# Fitting a nanobody to a helix-turn-helix regulator

How can one binder satisfy a surface that is oily in one place and charged in the next? The site on this helix-turn-helix transcriptional regulator from Latilactobacillus sakei combines aromatic and aliphatic side chains, acidic and basic groups, and a loop with exposed backbone.

Target: MAQEFLVGSANLKKIFKQETGTSIMTYFKTIKMDTAKEWLAGHQKSITEVANQLGFSSSHHFSTAFKKSTGLSPTDYYKQLITIK

Starting nanobody: QVQLVESGGGLVQAGGSLRLSCAASGSISSIKAMGWYRQAPGKQRELVAVIAKRGSTDYADSVEGRSTISSDNAKNTVYLQLSSLKPEDTAVYYCNAFRLPRGSYSNGYFYWGQGTQVTVSS

A model of the two together, with the target as the first chain:
């Protein structure tokens, strides 16, 4: 165990920057995209709900980031999962 | 509660390649992401690459196109393949993991490995 933080978004960002000298934003963006995959695969949240709950300023910003990360828009990703079974 | 063990560092010529490994053990089921950082002498530690549990990845601009992060979830091991290495890539490379126990945003844990030295000679 190297180090332990209490996570609140502002506190975590501050401690992380102090320890590493870099922004944690890329790290948490990657986790957000991974969480988006999970929530879309669960079919329990709309794309708008996913964007809002992950803290994106708009569904458009979420869709752009998600497509860059996965190669598919959130709509196409959700549609793909529905049509598999 | 998480231990991280890095391996694969060493001395390599410019233009060469190395594969770094990081094995995680302990309370690993709630790990959300693992990543690689590096710290060159006299500089601050910087992110190199990150991979999340479901395969989402991202890379620092300085290594984009020259590195690949991947995972073997069965072995709880993350790999960083470095290619086209430059002397500027000389640093101690640190593995890290972010663990977020189920349902908690207030009690996350960051873990660091001991580091492995990568030295790129011209």
């Amino acid at each position: 165990m190297a180090q332990e933080f209490l996570v609140g978004s502002a506190n975590l960002k501050k401690i992380f920057k102090q320890e590493t000298g870099t922004s944690i934003m890329t790290y948490f963006k990657t986790i957000k995209m991974d969480t988006a995959k999970e929530w879309l695969a669960g079919h329990q949240k709309s794309i708008t709900e996913v964007a809002n709950q992950l803290g994106f300023s708009s569904s458009h910003h979420f869709s752009t980031a998600f497509k860059k990360s996965t190669g598919l828009s959130p709509t196409d990703y959700y549609k793909q999962l529905i049509t598999i079974k | 509660q998480v231990q991280l063990v890095e391996s694969g560092g060493g001395l390599v010529q410019a233009g060469g390649s190395l594969r770094l490994s990081c094995a995680a053990s302990g309370s690993i089921s709630s790990i959300k992401a693992m990543g690689w950082y590096r710290q060159a002498p006299g500089k601050q530690r910087e992110l190199v690459a990150v991979i999340a549990k479901r395969g989402s990845t991202d890379y620092a601009d300085s290594v984009e196109g020259r590195s690949t992060i991947s995972s073997d979830n069965a072995k709880n091991t993350v790999y960083l393949q470095l290619s086209s290495l430059k002397p500027e890539d000389t640093a101690v490379y640190y593995c890290n993991a972010f663990r977020l126990p189920r349902g908690s945003y207030s009690n996350g844990y960051f873990y660091w490995g001991q580091g492995t030295q990568v030295t790129v000679s011209s």

Both chains are numbered sequentially, without an antibody numbering scheme. All structures and binding changes here are computed, and none is confirmed by measurement. Each candidate makes one replacement in the nanobody and is compared with the parent, the best design so far.

## R54Y

Problem: Is binding preserved, improved or reduced following R54Y in CDR2?

Solution: Preserved, the prediction says, so the parent stays. Arg54 lies against target Asp34, Lys37 and Glu38, forming a salt bridge with the last. Tyrosine covers the same residues and keeps the backbone hydrogen bond to Asp34, suggesting that the charge is dispensable.

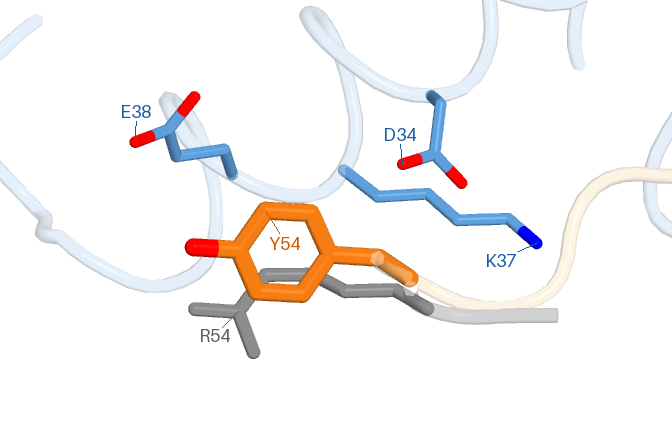
R54Y, with the old side chain gray, the new one orange, and target Asp34, Lys37 and Glu38 blue. Dashes in these pictures mark polar contacts in a single prediction; the text counts only contacts that most of the models share.

## R54G

Problem: What would you expect R54G to do to binding, if anything?

Solution: Probably weaken it. Glycine has no side chain to lay against target Asp34, Lys37 and Glu38, and no reliable pose emerges. Since tyrosine is tolerated, bulk or backbone restraint likely matters here.

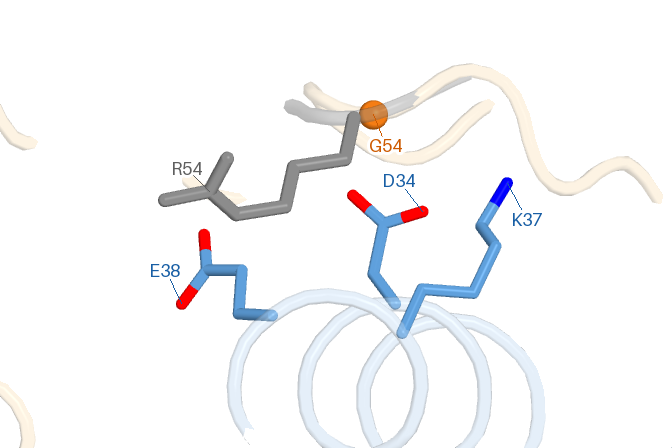
R54G beside target Asp34, Lys37 and Glu38.

## S56D

Problem: Is the CDR2 candidate S56D a tighter or looser binder than the parent?

Solution: Looser, as modelled, with an uncertain pose. Ser56 hydrogen-bonds to target Asp34 and Lys37. Aspartate would put a negative charge beside Asp34, plausibly repelling it.

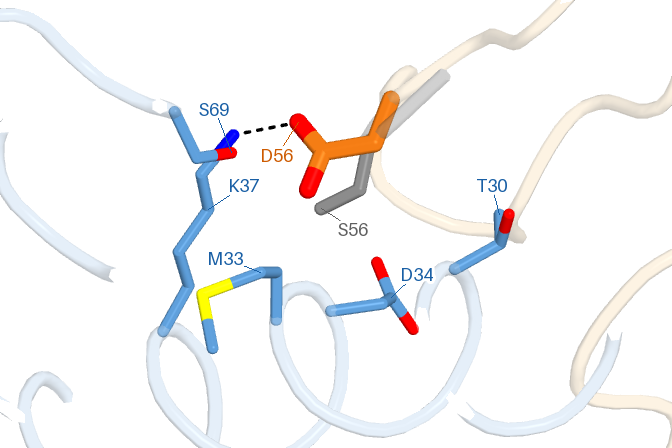
S56D near target Met33, Asp34 and Lys37.

## A33M

Problem: Does A33M in CDR1 weaken binding?

Solution: Yes, it is predicted to. The binder's Ala33 nestles against target Tyr27 and Ile31, its backbone bonding to Tyr27. The candidate finds no settled placement, perhaps because methionine needs more room.

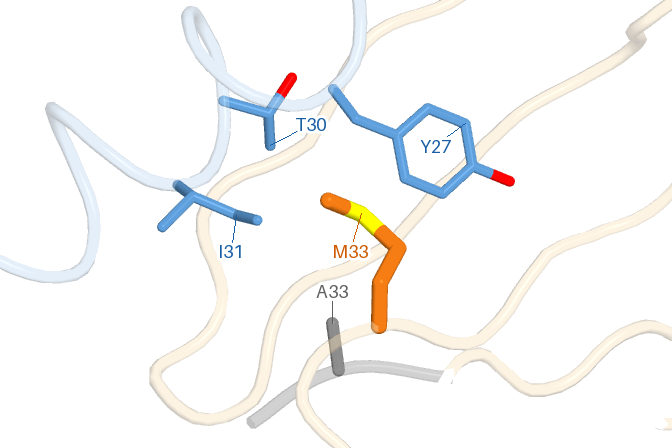
A33M with target Tyr27, Thr30 and Ile31.

## S106F

Problem: Does S106F in CDR3 preserve, improve or reduce binding?

Solution: Predicted binding is preserved. Ser106 pairs its backbone with target Val7, whereas phenylalanine rests on target Ser9. The exchange appears even, and the parent stays.

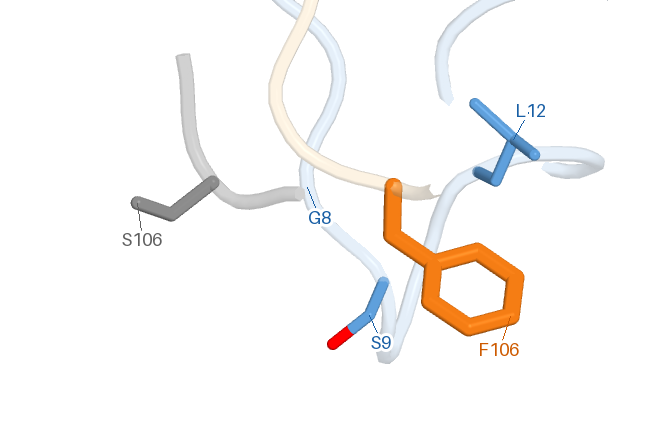
S106F near target Gly8, Ser9 and Leu12, with the old binder laid onto the new pose.

## S56Y

Problem: What do you expect S56Y to do to binding strength?

Solution: Probably weaken it. Tyrosine retains a hydroxyl but holds it much farther out, and the pose becomes doubtful. As aspartate also fares worse, the hydrogen bonding around target Asp34 seems to suit a small, neutral side chain.

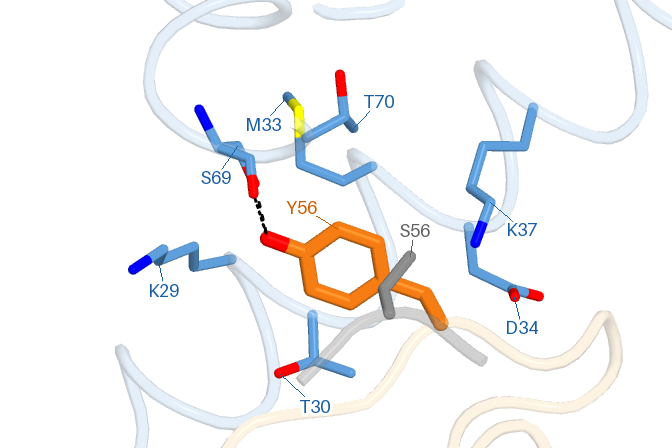
S56Y among target Thr30, Met33, Asp34 and Lys37.

## Y109D

Problem: Relative to the parent, does Y109D in CDR3 bind more tightly or loosely?

Solution: Neither; predicted affinity about matches the parent's. Tyr109 leans on target Glu4, while aspartate makes no lasting contact. That ring apparently contributes little.

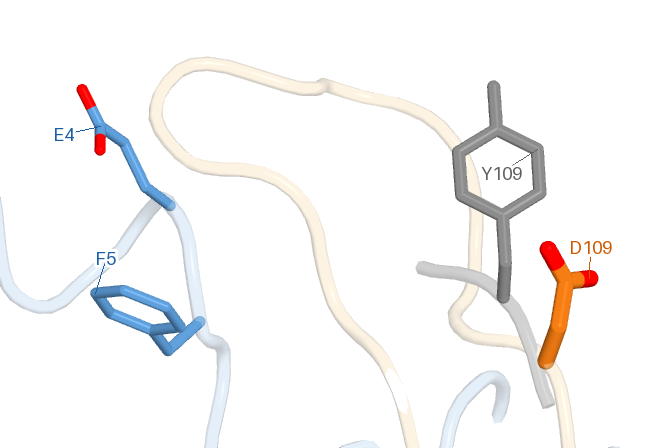
Y109D beside target Glu4 and Phe5.

## F110D

Problem: Does F110D in CDR3 weaken binding?

Solution: Yes, severely, in the prediction. Phe110 sits among target Phe5, Phe16, Ile24 and Tyr27 and pairs its backbone with Gln3. Burying a carboxylate in such oily surroundings is costly, which may explain why no convincing pose remains.

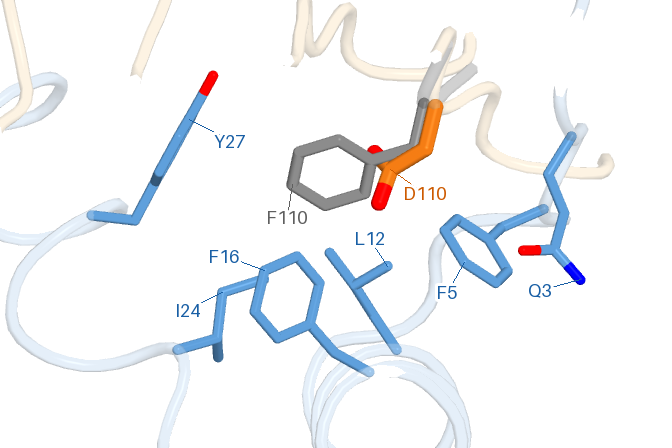
F110D, laid onto the parent's pose, among target Phe5, Phe16, Ile24 and Tyr27.

## F110M

Problem: Is binding preserved, improved or reduced following F110M?

Solution: Preserved, as computed, and Phe110 stays. Methionine still meets target Phe5, Phe16 and Tyr27, though not Ile24 or the Gln3 backbone. Elsewhere, binder Gly35 replaces Ala33 in bonding to Tyr27. Position 110 seems to need hydrophobic bulk, aromatic or not.

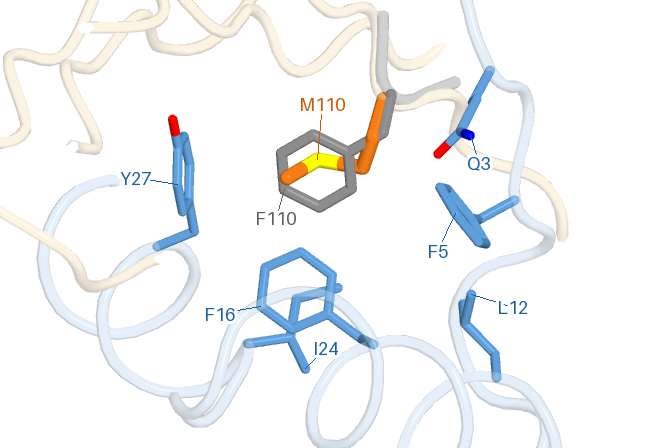
F110M among target Phe5, Phe16, Ile24 and Tyr27.

## Y111G

Problem: What, if anything, should Y111G in CDR3 do to binding?

Solution: Probably weaken it greatly, leaving no dependable pose. Tyr111 only grazes target Met1 and Ala2, so its contacts do not explain this. Glycine may loosen the loop that presents binder Phe110.

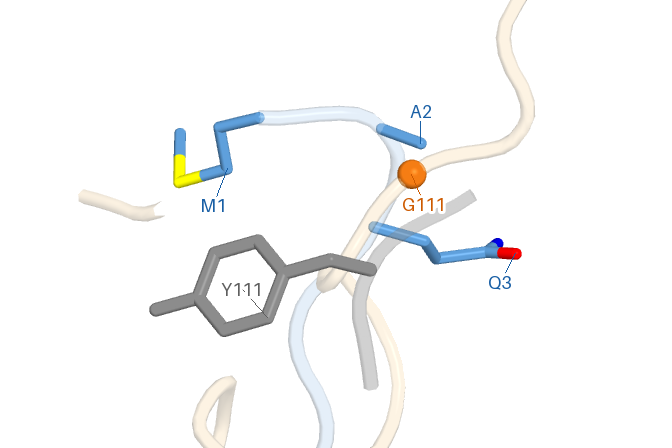
Y111G, laid onto the parent's pose, near target Met1, Ala2 and Gln3.

## T57W

Problem: Is the CDR2 candidate T57W a tighter or looser binder?

Solution: Tighter, by prediction, and it becomes the parent. Thr57 merely brushes target Thr30. Tryptophan spreads over target Ser69, Thr70 and Gly71 and hydrogen-bonds to the Lys68 backbone, while its own backbone bonds to Ser69. Reaching this additional surface likely outweighs the bonds lost from binder Ala33 to target Tyr27 and binder Ser56 to target Lys37.

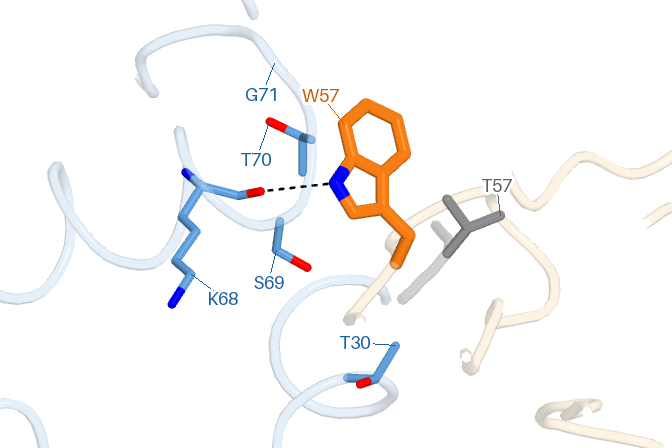
T57W with target Thr30, Lys68, Ser69, Thr70 and Gly71.

## G55L

Problem: Does G55L in CDR2 weaken binding?

Solution: Yes, the predicted loss is large, and the pose is unresolved. Gly55 only skims target Asp34, Lys37 and Ser69. Leucine may crowd them or resist a turn that glycine makes easily.

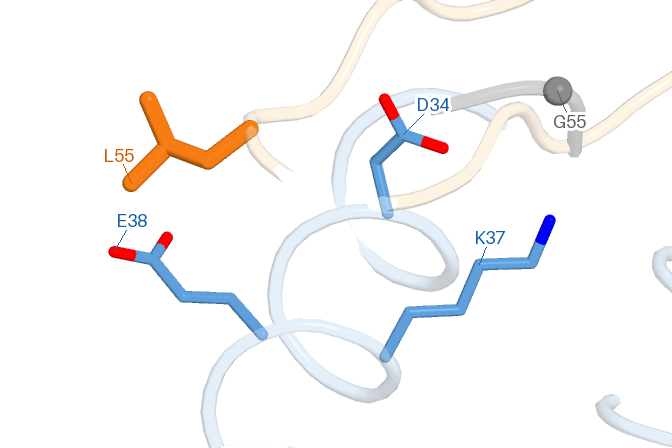
G55L, laid onto the parent's pose, beside target Asp34, Lys37 and Glu38.

## G108Y

Problem: Does G108Y in CDR3 preserve, improve or reduce binding?

Solution: Predicted binding improves, and this candidate becomes the parent. Gly108 offers a backbone hydrogen bond to target Phe5. Tyrosine trades it for contact with target Ser9, Leu12 and Phe28, while binder Asn107 and Tyr109 settle against target Leu6. Covering hydrophobic surface plausibly supplies the gain.

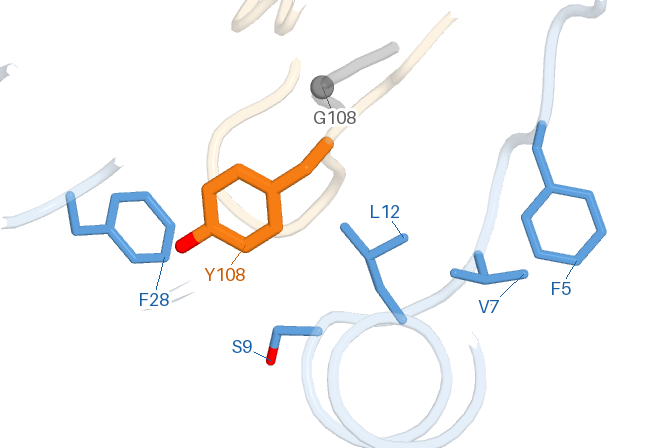
G108Y with target Phe5, Ser9, Leu12 and Phe28.

## G55E

Problem: What would you expect G55E to do to binding?

Solution: Probably weaken it sharply, with no trustworthy pose. Glutamate could repel target Asp34, but neutral leucine also fares far worse. Limited room or a glycine-dependent turn would explain both.

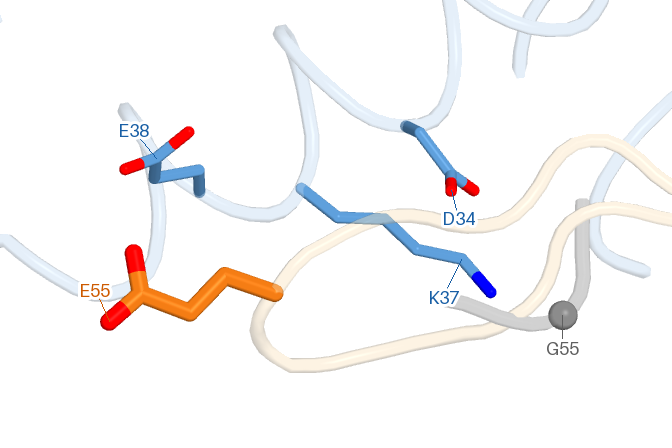
G55E, laid onto the parent's pose, beside target Asp34, Lys37 and Glu38.

## Y111H

Problem: Does Y111H bind more tightly or loosely than the parent?

Solution: Neither; computed affinity is similar, so the parent stays. Tyr111 now rests on target Ala2 and Glu4, whereas histidine just grazes Gln3. Given the glycine result, a side chain here may chiefly support the loop.

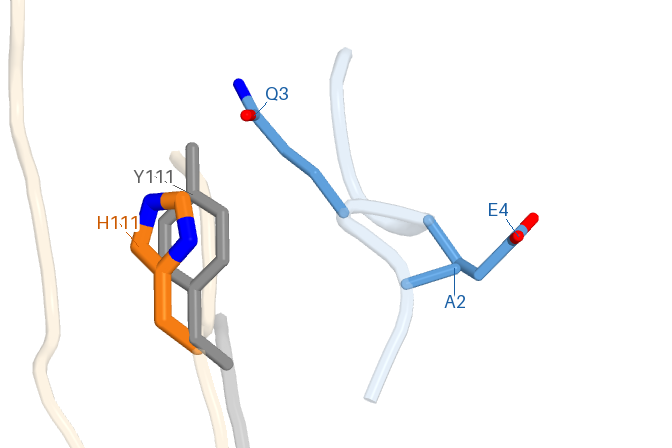
Y111H near target Ala2, Gln3 and Glu4.

## F98S

Problem: Does F98S in CDR3 weaken binding?

Solution: Yes, drastically, as modelled. Phe98 presses against target Ile24, Tyr27, Phe28 and Ile31. Small, polar serine presumably leaves this hydrophobic patch unfilled, and no clear binding arrangement emerges.

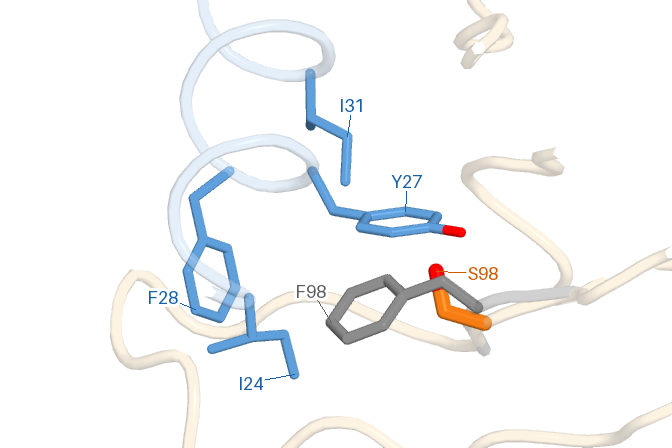
F98S, laid onto the parent's pose, facing target Ile24, Tyr27, Phe28 and Ile31.

## D58Y

Problem: Is binding preserved, improved or reduced following D58Y in CDR2?

Solution: Improved, in the prediction, making this the parent. Asp58 forms a salt bridge with target Lys29; tyrosine instead lies on target Thr26. Farther away, binder Tyr108 gains target Phe16 and binder Phe110 gains target Thr20, although binder Tyr37 stops resting on target Tyr27. The benefit may come partly from this resettling.

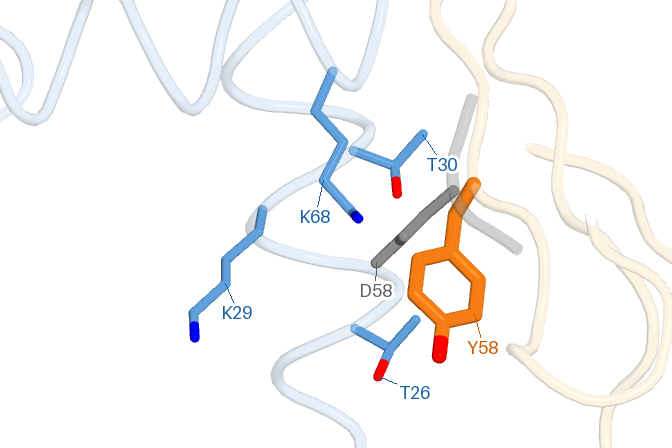
D58Y with target Thr26, Lys29 and Thr30.

## N107F

Problem: What do you expect from N107F in CDR3?

Solution: Probably no change in binding, so Asn107 stays. Asparagine skims target Leu6 and Val7, and phenylalanine only skims Phe5 and Leu12. A ring seems to add little unless it nestles into the surface.

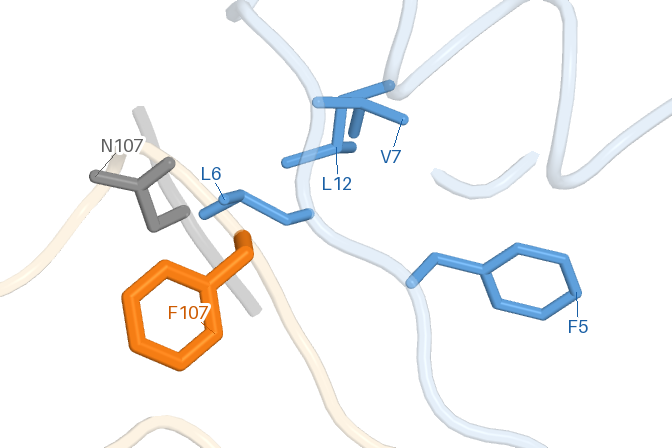
N107F near target Phe5, Leu6, Val7 and Leu12.

## Y105I

Problem: Is the CDR3 candidate Y105I a tighter or looser binder?

Solution: Neither; predicted affinity is about level, and the parent stays. Tyrosine and isoleucine both lean on target Phe28, which apparently accepts either nonpolar surface.

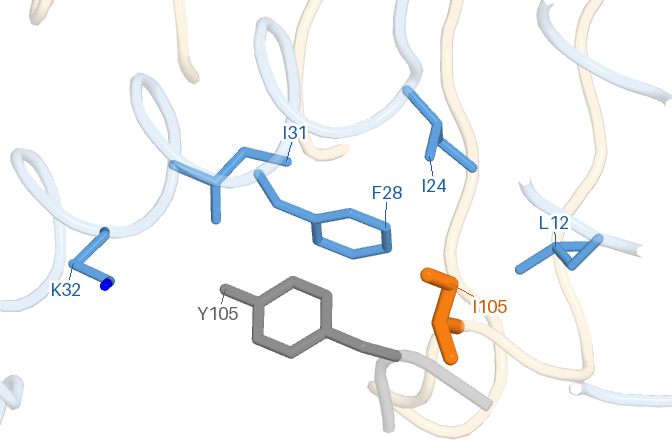
Y105I near target Ile24, Phe28 and Ile31.

## What this target wants

The best design carries T57W, G108Y and D58Y. It is predicted to bind far better than the starting nanobody, with moderate confidence in the modelled interface.

Final nanobody: QVQLVESGGGLVQAGGSLRLSCAASGSISSIKAMGWYRQAPGKQRELVAVIAKRGSWYYADSVEGRSTISSDNAKNTVYLQLSSLKPEDTAVYYCNAFRLPRGSYSNYYFYWGQGTQVTVSS

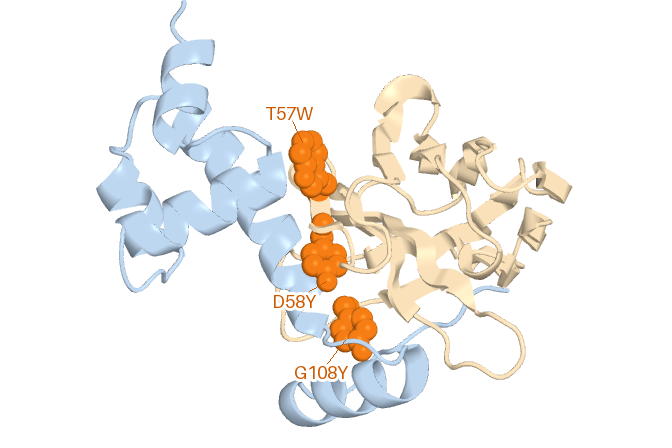
The final complex, with the target pale blue, the binder pale orange, and side chains that differ from the start as orange spheres.

The predictions favor large hydrophobic side chains at binder positions 98, 108 and 110, covering the target patch of Phe5, Leu12, Phe16, Ile24, Tyr27, Phe28 and Ile31. In CDR2, they favor tryptophan at 57 reaching target Lys68 through Gly71, tyrosine at 58 on target Thr26, and serine at 56 bonding to target Asp34. Binder position 54 takes arginine or tyrosine, while 105, 106, 107 and 109 tolerate the replacements tried.

They argue against enlarging binder Ala33, Gly55 or Ser56, placing acids near target Asp34 or in the hydrophobic patch, shrinking binder Phe98 to serine, and putting glycine at binder position 54 or 111.